Side-chain swaps in a minibinder against a bacterial restriction enzyme domain protein

The target is a bacterial Type I restriction enzyme R protein N-terminal domain-containing protein.

Target sequence: MPDMDILSQMIKGTALVQPEEEYGKPLVKLSEPQAPDSKATIRNLPANVMIIKVEAFRSPDDVFNGGNGECKRADYVIISAEKKCIIYIEMKRTKDGWNQIVKQLLGSQCFVKYCQEVGKGFWNQNEFLNGYKSRFISIGHTSIAKRKTRITRNAERHDTPDRAMKVDWPNYLQFNQLAGLGA

Starting binder sequence: MYTDEQLVEEFKKLKKNLIKGEGEEEIIEIFSKLSEESLVPSSEIIDLVDEMDAEEAVKQYKEDDKIWKAQQ

Modelled complex:
């Protein structure tokens, strides 16, 4: 069974954000209800992509103590079997610290790893989500004098939560640029 | 593939439309076409056209694109 078919059977439709279309091109609109100016549009989505609202997954705070941030989750996850990538997205609120954002992204990575084991066990698919590239994104960073800081950004692969890509103008984001896939 | 002169023209259109808050379809089409040949995020391109004129922005964009592609 293809990975996207397994995901469609596993993840409830109420946990998903549905792609839209503008000018003949697929997109998804993301928002953070607790931060009304935190909105993003990601354009030129690949076919058969899944966008998960991780907030729909209940916090594990009935089981975990939470003192190391293990109950935290980021806002969205995007999965594409076509592109073999998983994009983890935190919508930054004005007062969020970087350490908190990193722990939120890590929590959503743990959520996807749990889903991977569920698919392997309950769908008998040992290769489920194997070999996918991970990308971590923090949206909502305000632009400042960037000439001095450009060198710092170009040193990162954005493939771990603490190396997440910082994005500061979310209305025209392109899927391939967030995924780090060649143009 | 864009020539340098074509990129300057597209960056001028981006700057004009973004300042006026108009031409959303044109902005979307420009970013879509740029994403076919570049990994520079739209947010970085917006910053470039806001911070400098189109000719300088294109020069910086091309240098930035080398950096973004090298991170892959």
């Amino acid at each position: 069974m293809p990975d996207m078919d397994i995901l469609s059977q596993m993840i409830k439709g109420t946990a998903l954000v549905q792609p839209e279309e503008e000018y003949g091109k697929p997109l998804v609109k993301l928002s953070e209800p607790q931060a009304p100016d935190s909105k993003a549009t990601i354009r030129n989505l690949p076919a058969n992509v899944m966008i998960i609202k991780v907030e729909a997954f209940r916090s594990p705070d009935d089981v975990f103590n939470g003192g190391n941030g293990e109950c935290k989750r980021a806002d969205y996850v995007i999965i594409s079997a076509e592109k073999k990538c998983i994009i983890y997205i935190e919508m930054k609120r004005t007062k969020d610290g970087w350490n908190q954002i990193v722990k939120q992204l890590l929590g959503s990575q743990c959520f996807v790893k749990y889903c991977q084991e569920v698919g392997k066990g309950f769908w008998n698919q040992n290769e489920f989500l194997n070999g996918y590239k991970s990308r971590f994104i923090s949206i909502g960073h305000t632009s400042i004098a960037k000439r001095k800081t450009r060198i710092t950004r170009n040193a990162e692969r954005h493939d771990t939560p603490d190396r997440a890509m910082k994005v500061d103008w979310p209305n025209y984001l392109q899927f391939n640029q967030l995924a780090g896939l060649g143009a | 593939m864009y020539t340098d002169e074509q990129l300057v023209e597209e960056f001028k259109k981006l700057k004009k439309n973004l300042i006026k808050g108009e031409g959303e379809e044109e902005i979307i089409e420009i970013f879509s076409k740029l994403s076919e040949e570049s990994l520079v995020p739209s947010s970085e391109i917006i910053d470039l056209v806001d911070e400098m004129d189109a000719e300088e922005a294109v020069k910086q964009y091309k240098e930035d694109d080398k950096i973004w592609k090298a991170q892959q």

All structures and binding effects described here are computed predictions, and none has been measured.

1. Do the swaps Asp50→Leu and Gln71→Asn make the starting design a weaker predicted binder? Result: Yes, far weaker. In the starting design, binder Gln71 rests against target Glu156 and hydrogen-bonds to its backbone, while binder Asp50, in helix 3, has no lasting contact with the target. The variant cannot be placed reliably on the target, so there are no new contacts to show which swap does the harm. The starting design remains the current lead.

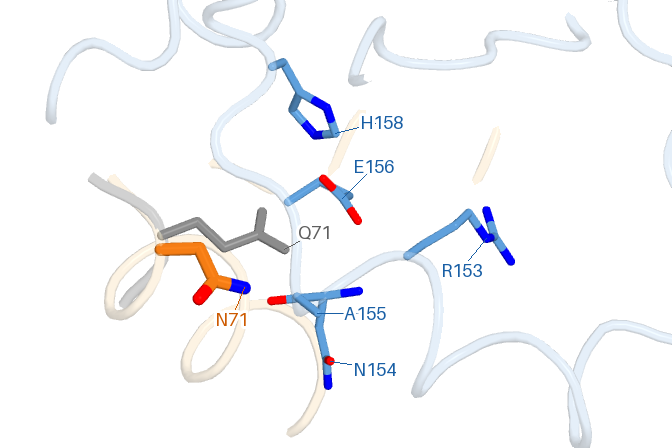
Gln71→Asn, laid onto the starting design's pose near target Arg153 to Glu156 and His158, with the old side chain gray, the new one orange and target residues blue. Here and below, any dashes link polar atoms that lie close in one sampled model; some don't hold up in repeat predictions, and the text doesn't count them.

2. Would one expect a design with Glu25→Lys, Glu37→Phe and Gln71→Asn to bind less well than the current lead? Result: No, better binding is expected. In helix 2, binder residue 25 lies against target Tyr23 before and after, and residue 37 still only grazes target Ala183. In helix 4, the shorter Asn71 trades target Glu156 for hydrogen bonds with target Ala155 and Arg157. Binder Glu24 also leaves the like charge of target Glu22 and hydrogen-bonds to target Tyr172. No single swap can take the credit, but the tolerance of Asn71 suggests that Asp50→Leu is the trouble in design 1. All three swaps are carried forward.

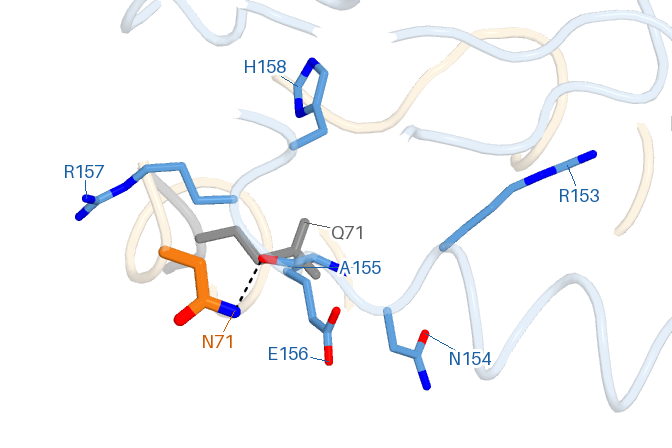
Gln71→Asn beside the target stretch from Arg153 to His158.

3. Is the Ser35→Ala design predicted to bind more tightly or more loosely than the current lead? Result: Neither; it does about as well. Both small side chains sit against target Gln174 from helix 2, and Ala35 also bonds through its backbone to target Asn176, so the serine hydroxyl seems dispensable. Elsewhere, binder Glu44 exchanges a salt bridge with target Arg153 for a hydrogen bond to Asn154, and binder Glu51 pairs with target Arg150. The current lead keeps Ser35.

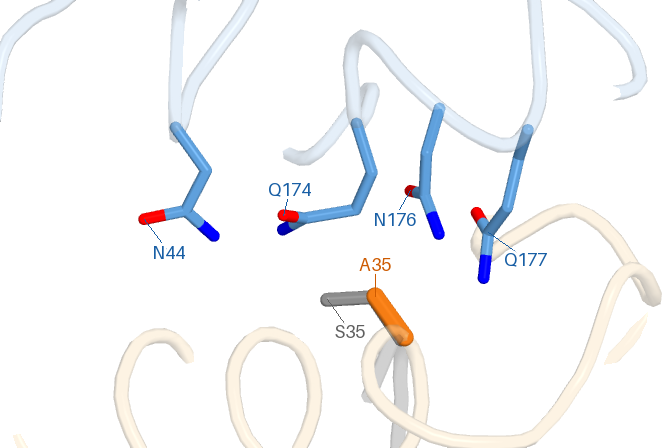
Ser35→Ala with target Asn44, Gln174, Asn176 and Gln177.

4. Is modelled binding diminished in the design with Leu39→Ser and Leu48→Ala? Result: Yes, greatly. Binder Leu39, in the loop after helix 2, nestles against target Gly180 and Leu181, whereas binder Leu48, in helix 3, hardly reaches target Arg150. With both shortened, no dependable bound arrangement emerges. Serine may forfeit a nonpolar contact and alanine may loosen the binder's own fold, but the two effects cannot be separated. Neither swap is kept.

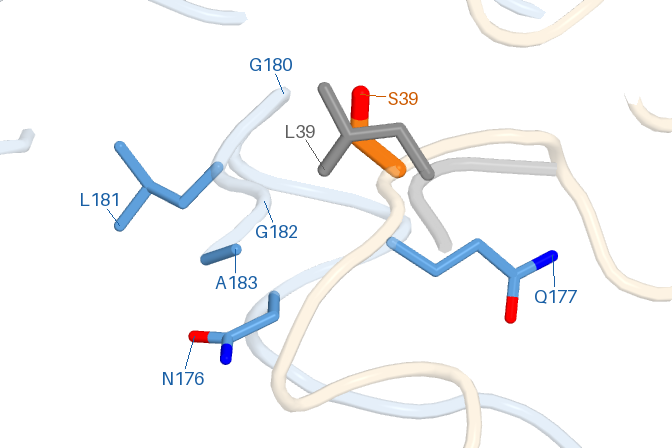
Leu39→Ser with target Asn176, Gln177 and Gly180 to Ala183.

5. What is the predicted verdict on Asp47→Arg? Result: Beneficial. Binder Asp47, in helix 3, forms a salt bridge with target Arg153 and a hydrogen bond with target Trp169, but it also sits near the negative charge of target Asp168. Arginine gives up those bonds and forms a salt bridge with Asp168 instead. Turning repulsion into attraction probably outweighs the losses, which include the contact of binder Gln72 with target Gly180. Arg47 joins the current lead.

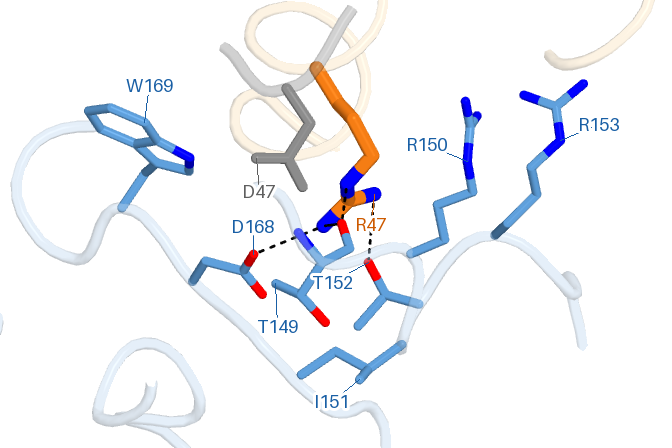
Asp47→Arg with target Thr149 to Arg153, Asp168 and Trp169.

6. Good or bad for predicted binding: Glu24→Lys, Phe31→Leu and Arg47→Gly together? Result: Very bad. In the current lead, binder Glu24 and Phe31 both engage target Tyr172 from helix 2, and binder Arg47 pairs with target Asp168. The variant has no trustworthy position on the target. It alters two parts of the interface at once, and glycine tends to destabilize a helix, so any of the swaps could contribute. All are dropped.

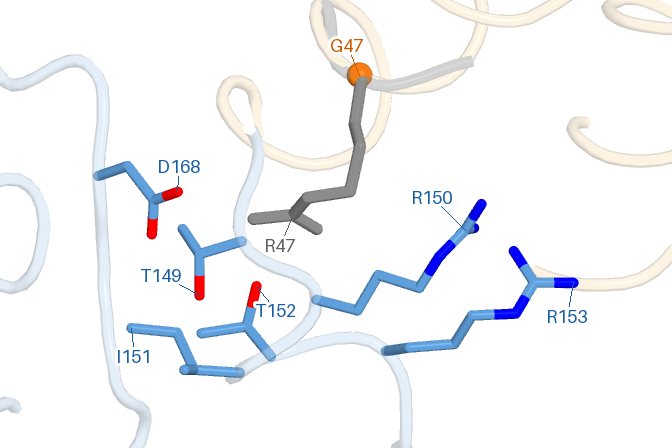
Arg47→Gly, laid onto the earlier design's pose near target Thr149 to Arg153 and Asp168.

7. Do Phe31→Leu, Ser38→Asp and Ser42→Thr weaken computed binding? Result: Yes, by a large margin. Binder Leu31 and Thr42 still touch target Tyr172, and Thr42, in helix 3, keeps the hydrogen bond to its backbone. However, the serine's side-chain bond to target Gln177 disappears, and binder Glu24 loses hold of Tyr172. Binder loop residue 38 stays at the fringe of the interface. New contacts from binder Ser35 and Glu44 do not make up the difference. A poorer fit around Tyr172 is a plausible cause, though no swap is isolated, and the current lead stands.

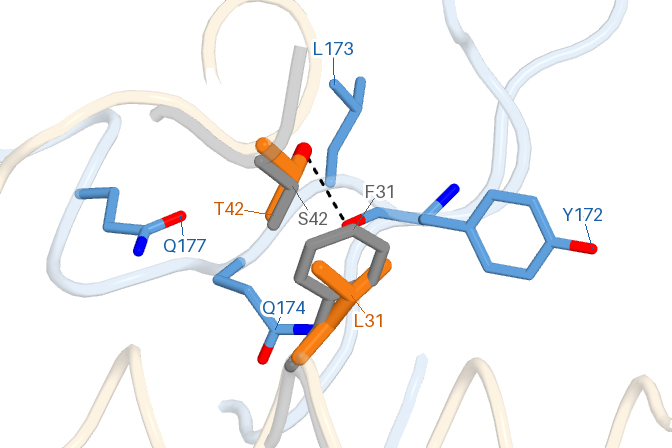
Ser42→Thr and Phe31→Leu with target Tyr172, Leu173, Gln174 and Gln177.

8. Would one expect a design with Phe37→Ile, Pro41→Gln and Asn71→His to bind less well than the current lead? Result: Yes, its predicted binding is weaker. Binder Pro41, in the loop before helix 3, only brushes target Met165 and Gln177, while glutamine lies against Gln177 and bonds to its backbone. Meanwhile, neighboring Ser42 loses its own backbone bond to Gln177. Binder residue 71 shifts from target Glu156 and Arg157 to Ala155 and Glu156, and Ile37 scarcely meets target Ala183. These mixed changes do not clearly explain the loss, though proline's rigidity may help shape the loop. None of the swaps is retained.

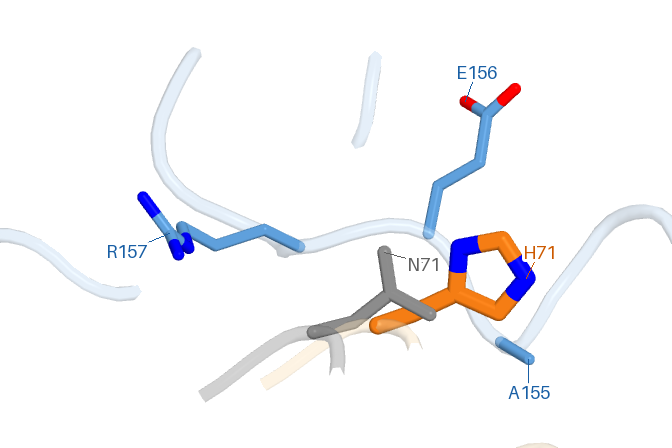
Asn71→His with target Ala155, Glu156 and Arg157.

9. Does Pro41→Lys give tighter or looser modelled binding than the current lead? Result: Much looser. Binder Pro41 has only faint contact with target Met165 and Gln177, yet with lysine there the complex cannot be modelled with any certainty. Both designs that replace this proline fare worse, which fits the inference that its ring holds the binder's loop in a useful shape. Pro41 stays.

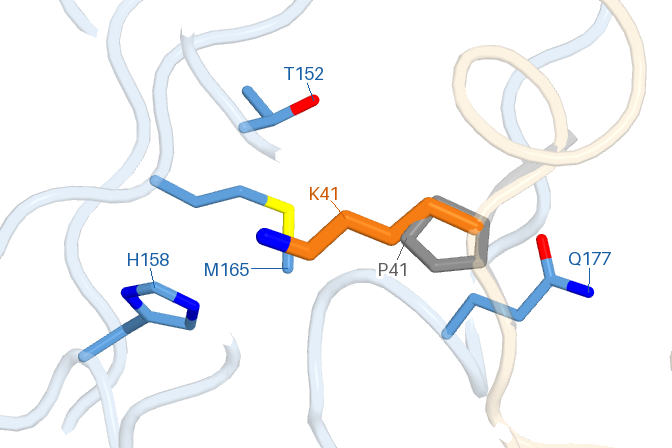
Pro41→Lys, laid onto the earlier design's pose near target Thr152, His158, Met165 and Gln177.

10. Is predicted binding diminished by Leu39→Met and Gln72→Met? Result: No, it is enhanced. Binder Leu39 touches target Leu181 and Gly182, and the longer, more flexible Met39 spans Gln177, Gly180 and Leu181. At the binder's tail, Met72 gives up glutamine's hydrogen bonds to target Arg157 and Gly182 and lies along Gly180 to Gly182. Fuller nonpolar cover of this target loop may explain the gain, although neither swap is tested alone. Binder Trp68 and Asn71 also gain contacts with target Ile151 and Arg135, respectively, while binder Arg47 loses its salt bridge to target Asp168. Both methionines are carried forward.

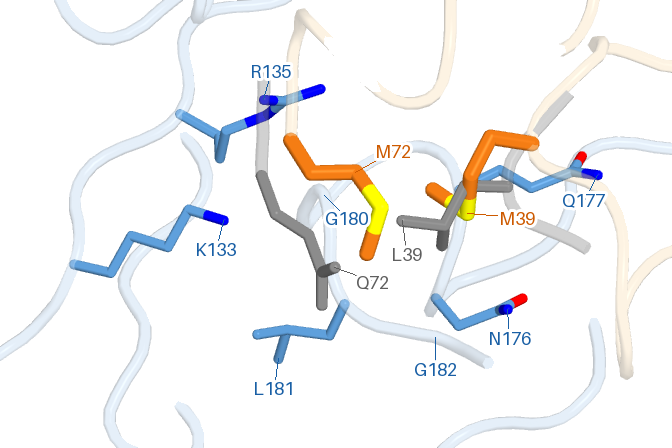
Gln72→Met and Leu39→Met with target Lys133, Arg135, Asn176, Gln177 and Gly180 to Gly182.

11. What is the computed verdict on Ile27→Tyr? Result: Strongly detrimental. Binder Ile27 is one of the helix 2 side chains gathered around target Tyr172. With tyrosine in its place, no convincing complex is obtained. The likely reason is that a bulky ring with a polar tip does not fit a space suited to a compact aliphatic group. The current lead keeps Ile27.

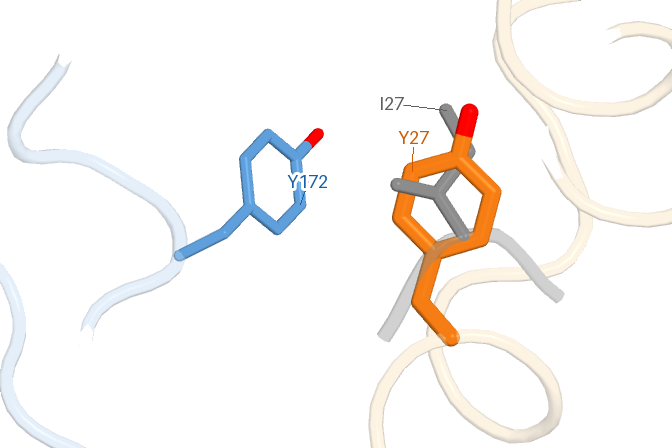
Ile27→Tyr beside target Tyr172.

12. Good or bad for modelled binding: Val40→Thr? Result: Good. This binder loop residue hydrogen-bonds to target Gln177 through its backbone in both designs, and the only change elsewhere is that binder Ser35 stops touching Gln177. The contacts therefore do not explain the gain. Threonine keeps valine's small branched shape and adds a hydroxyl, which might suit the loop or the surrounding water better. Thr40 enters the current lead.

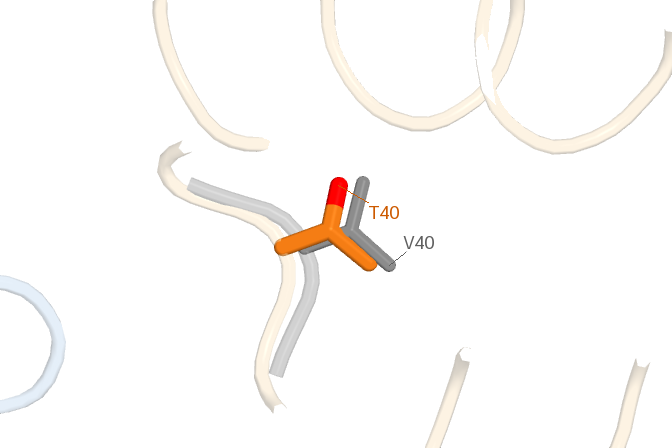
Val40→Thr, with no target residue near enough to be drawn.

13. Does Phe31→Leu on its own make the current lead a weaker predicted binder? Result: Yes, far weaker. Binder Leu31 still meets target Tyr172, but binder Ile46 loses contact with target Trp169, while binder Trp68 gains one with target Thr152. Leucine presumably cannot match the broad aromatic face that phenylalanine offers the tyrosine ring. The swap may thus account for part of the losses in designs 6 and 7, and it is not kept.

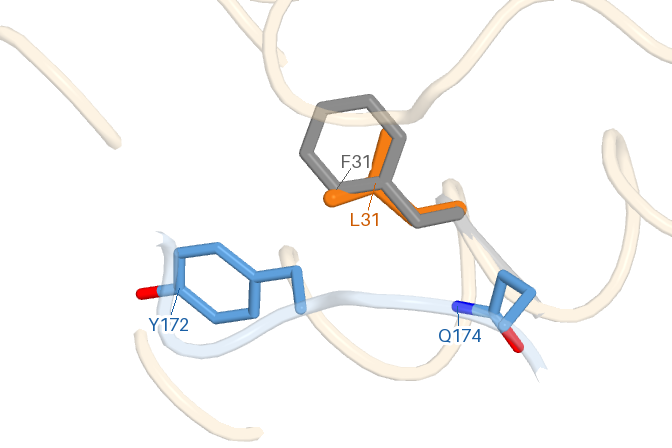
Phe31→Leu with target Tyr172 and Gln174.

14. Would one expect the design with Ser43→Met and Met72→Asn to bind less well than the current lead? Result: Yes, it is expected to bind more weakly. Binder Ser43, in helix 3, touches target Trp169, and methionine extends that contact to Met165 and Val167. At the tail, Asn72 keeps target Gly180 but loses Leu181, and binder Asn71 loses its hydrogen bonds to target Arg135 and Asn154. The losses at the tail may outweigh the added contacts, or Met43 may crowd its site. Both swaps are set aside.

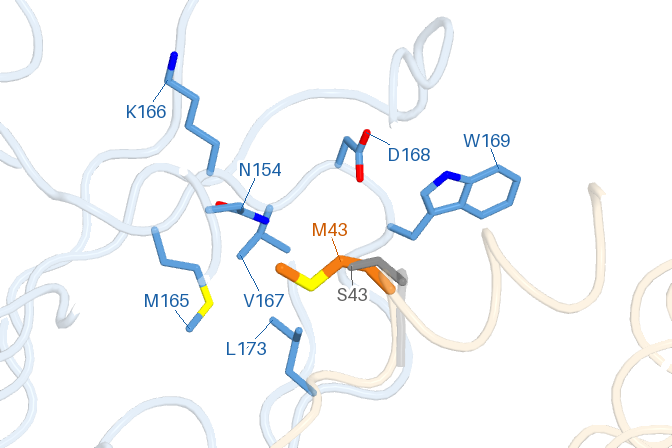
Ser43→Met with target Asn154, Met165 to Trp169 and Leu173.

15. Is the Thr40→Tyr design computed to bind more tightly or more loosely than the current lead? Result: Far more loosely. The backbone bond from binder residue 40 to target Gln177 survives, but the binder shifts on the target. Binder Glu24 parts from target Tyr172 and binder Asn71 from target Arg135, and new contacts from binder Ser42 and Trp68 do not compensate. Since valine and threonine both do better, the position appears to favor a small side chain. Thr40 stays.

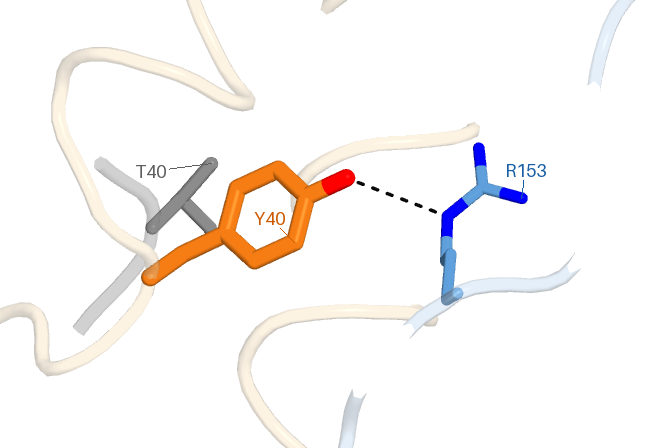
Thr40→Tyr near target Arg153.

The best design overall is design 12, which is predicted to bind far better than the starting design. It carries Glu25→Lys, Glu37→Phe, Leu39→Met, Val40→Thr, Asp47→Arg, Gln71→Asn and Gln72→Met.

Its sequence: MYTDEQLVEEFKKLKKNLIKGEGEKEIIEIFSKLSEFSMTPSSEIIRLVDEMDAEEAVKQYKEDDKIWKANM

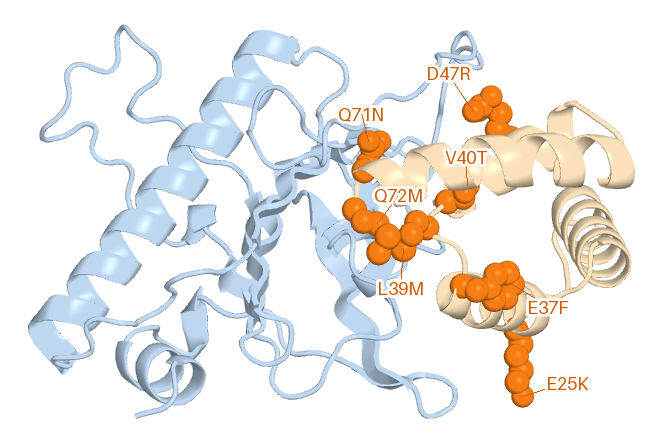
The whole final complex, with the target pale blue, the binder pale orange and the side chains that differ from the start as orange spheres.

The predictions favor a binder that closely surrounds target Tyr172. That means an aromatic Phe31, compact nonpolar Ile27, Ile28 and Ile46, and hydrogen bonds from Glu24 and Ser42. Leucine at 31 and tyrosine at 27 are each strongly disfavored on their own.

Beside target Gln177, the predictions favor a binder loop that bonds through its backbone, with a small threonine at 40 and proline at 41. Tyrosine at 40 and lysine at 41 are best avoided, whereas nearby position 35 accepts serine or alanine. Target Gly180 and Leu181 appear to suit flexible nonpolar side chains, here the methionine pair at binder 39 and 72. Designs with a short polar residue at either position fare worse, though each carries another swap.

At binder 47, arginine is favored over a negative charge near target Asp168, even though in the best design it rests against target Arg147 and has no salt bridge. In helix 4, binder Asp64 pairs with target Arg150, Trp68 covers target Met165, and Asn71 bonds to target Arg135 and Asn154. More tentatively, the predictions favor leaving binder Leu48 and Asp50 alone, since residues with little target contact may still support the fold.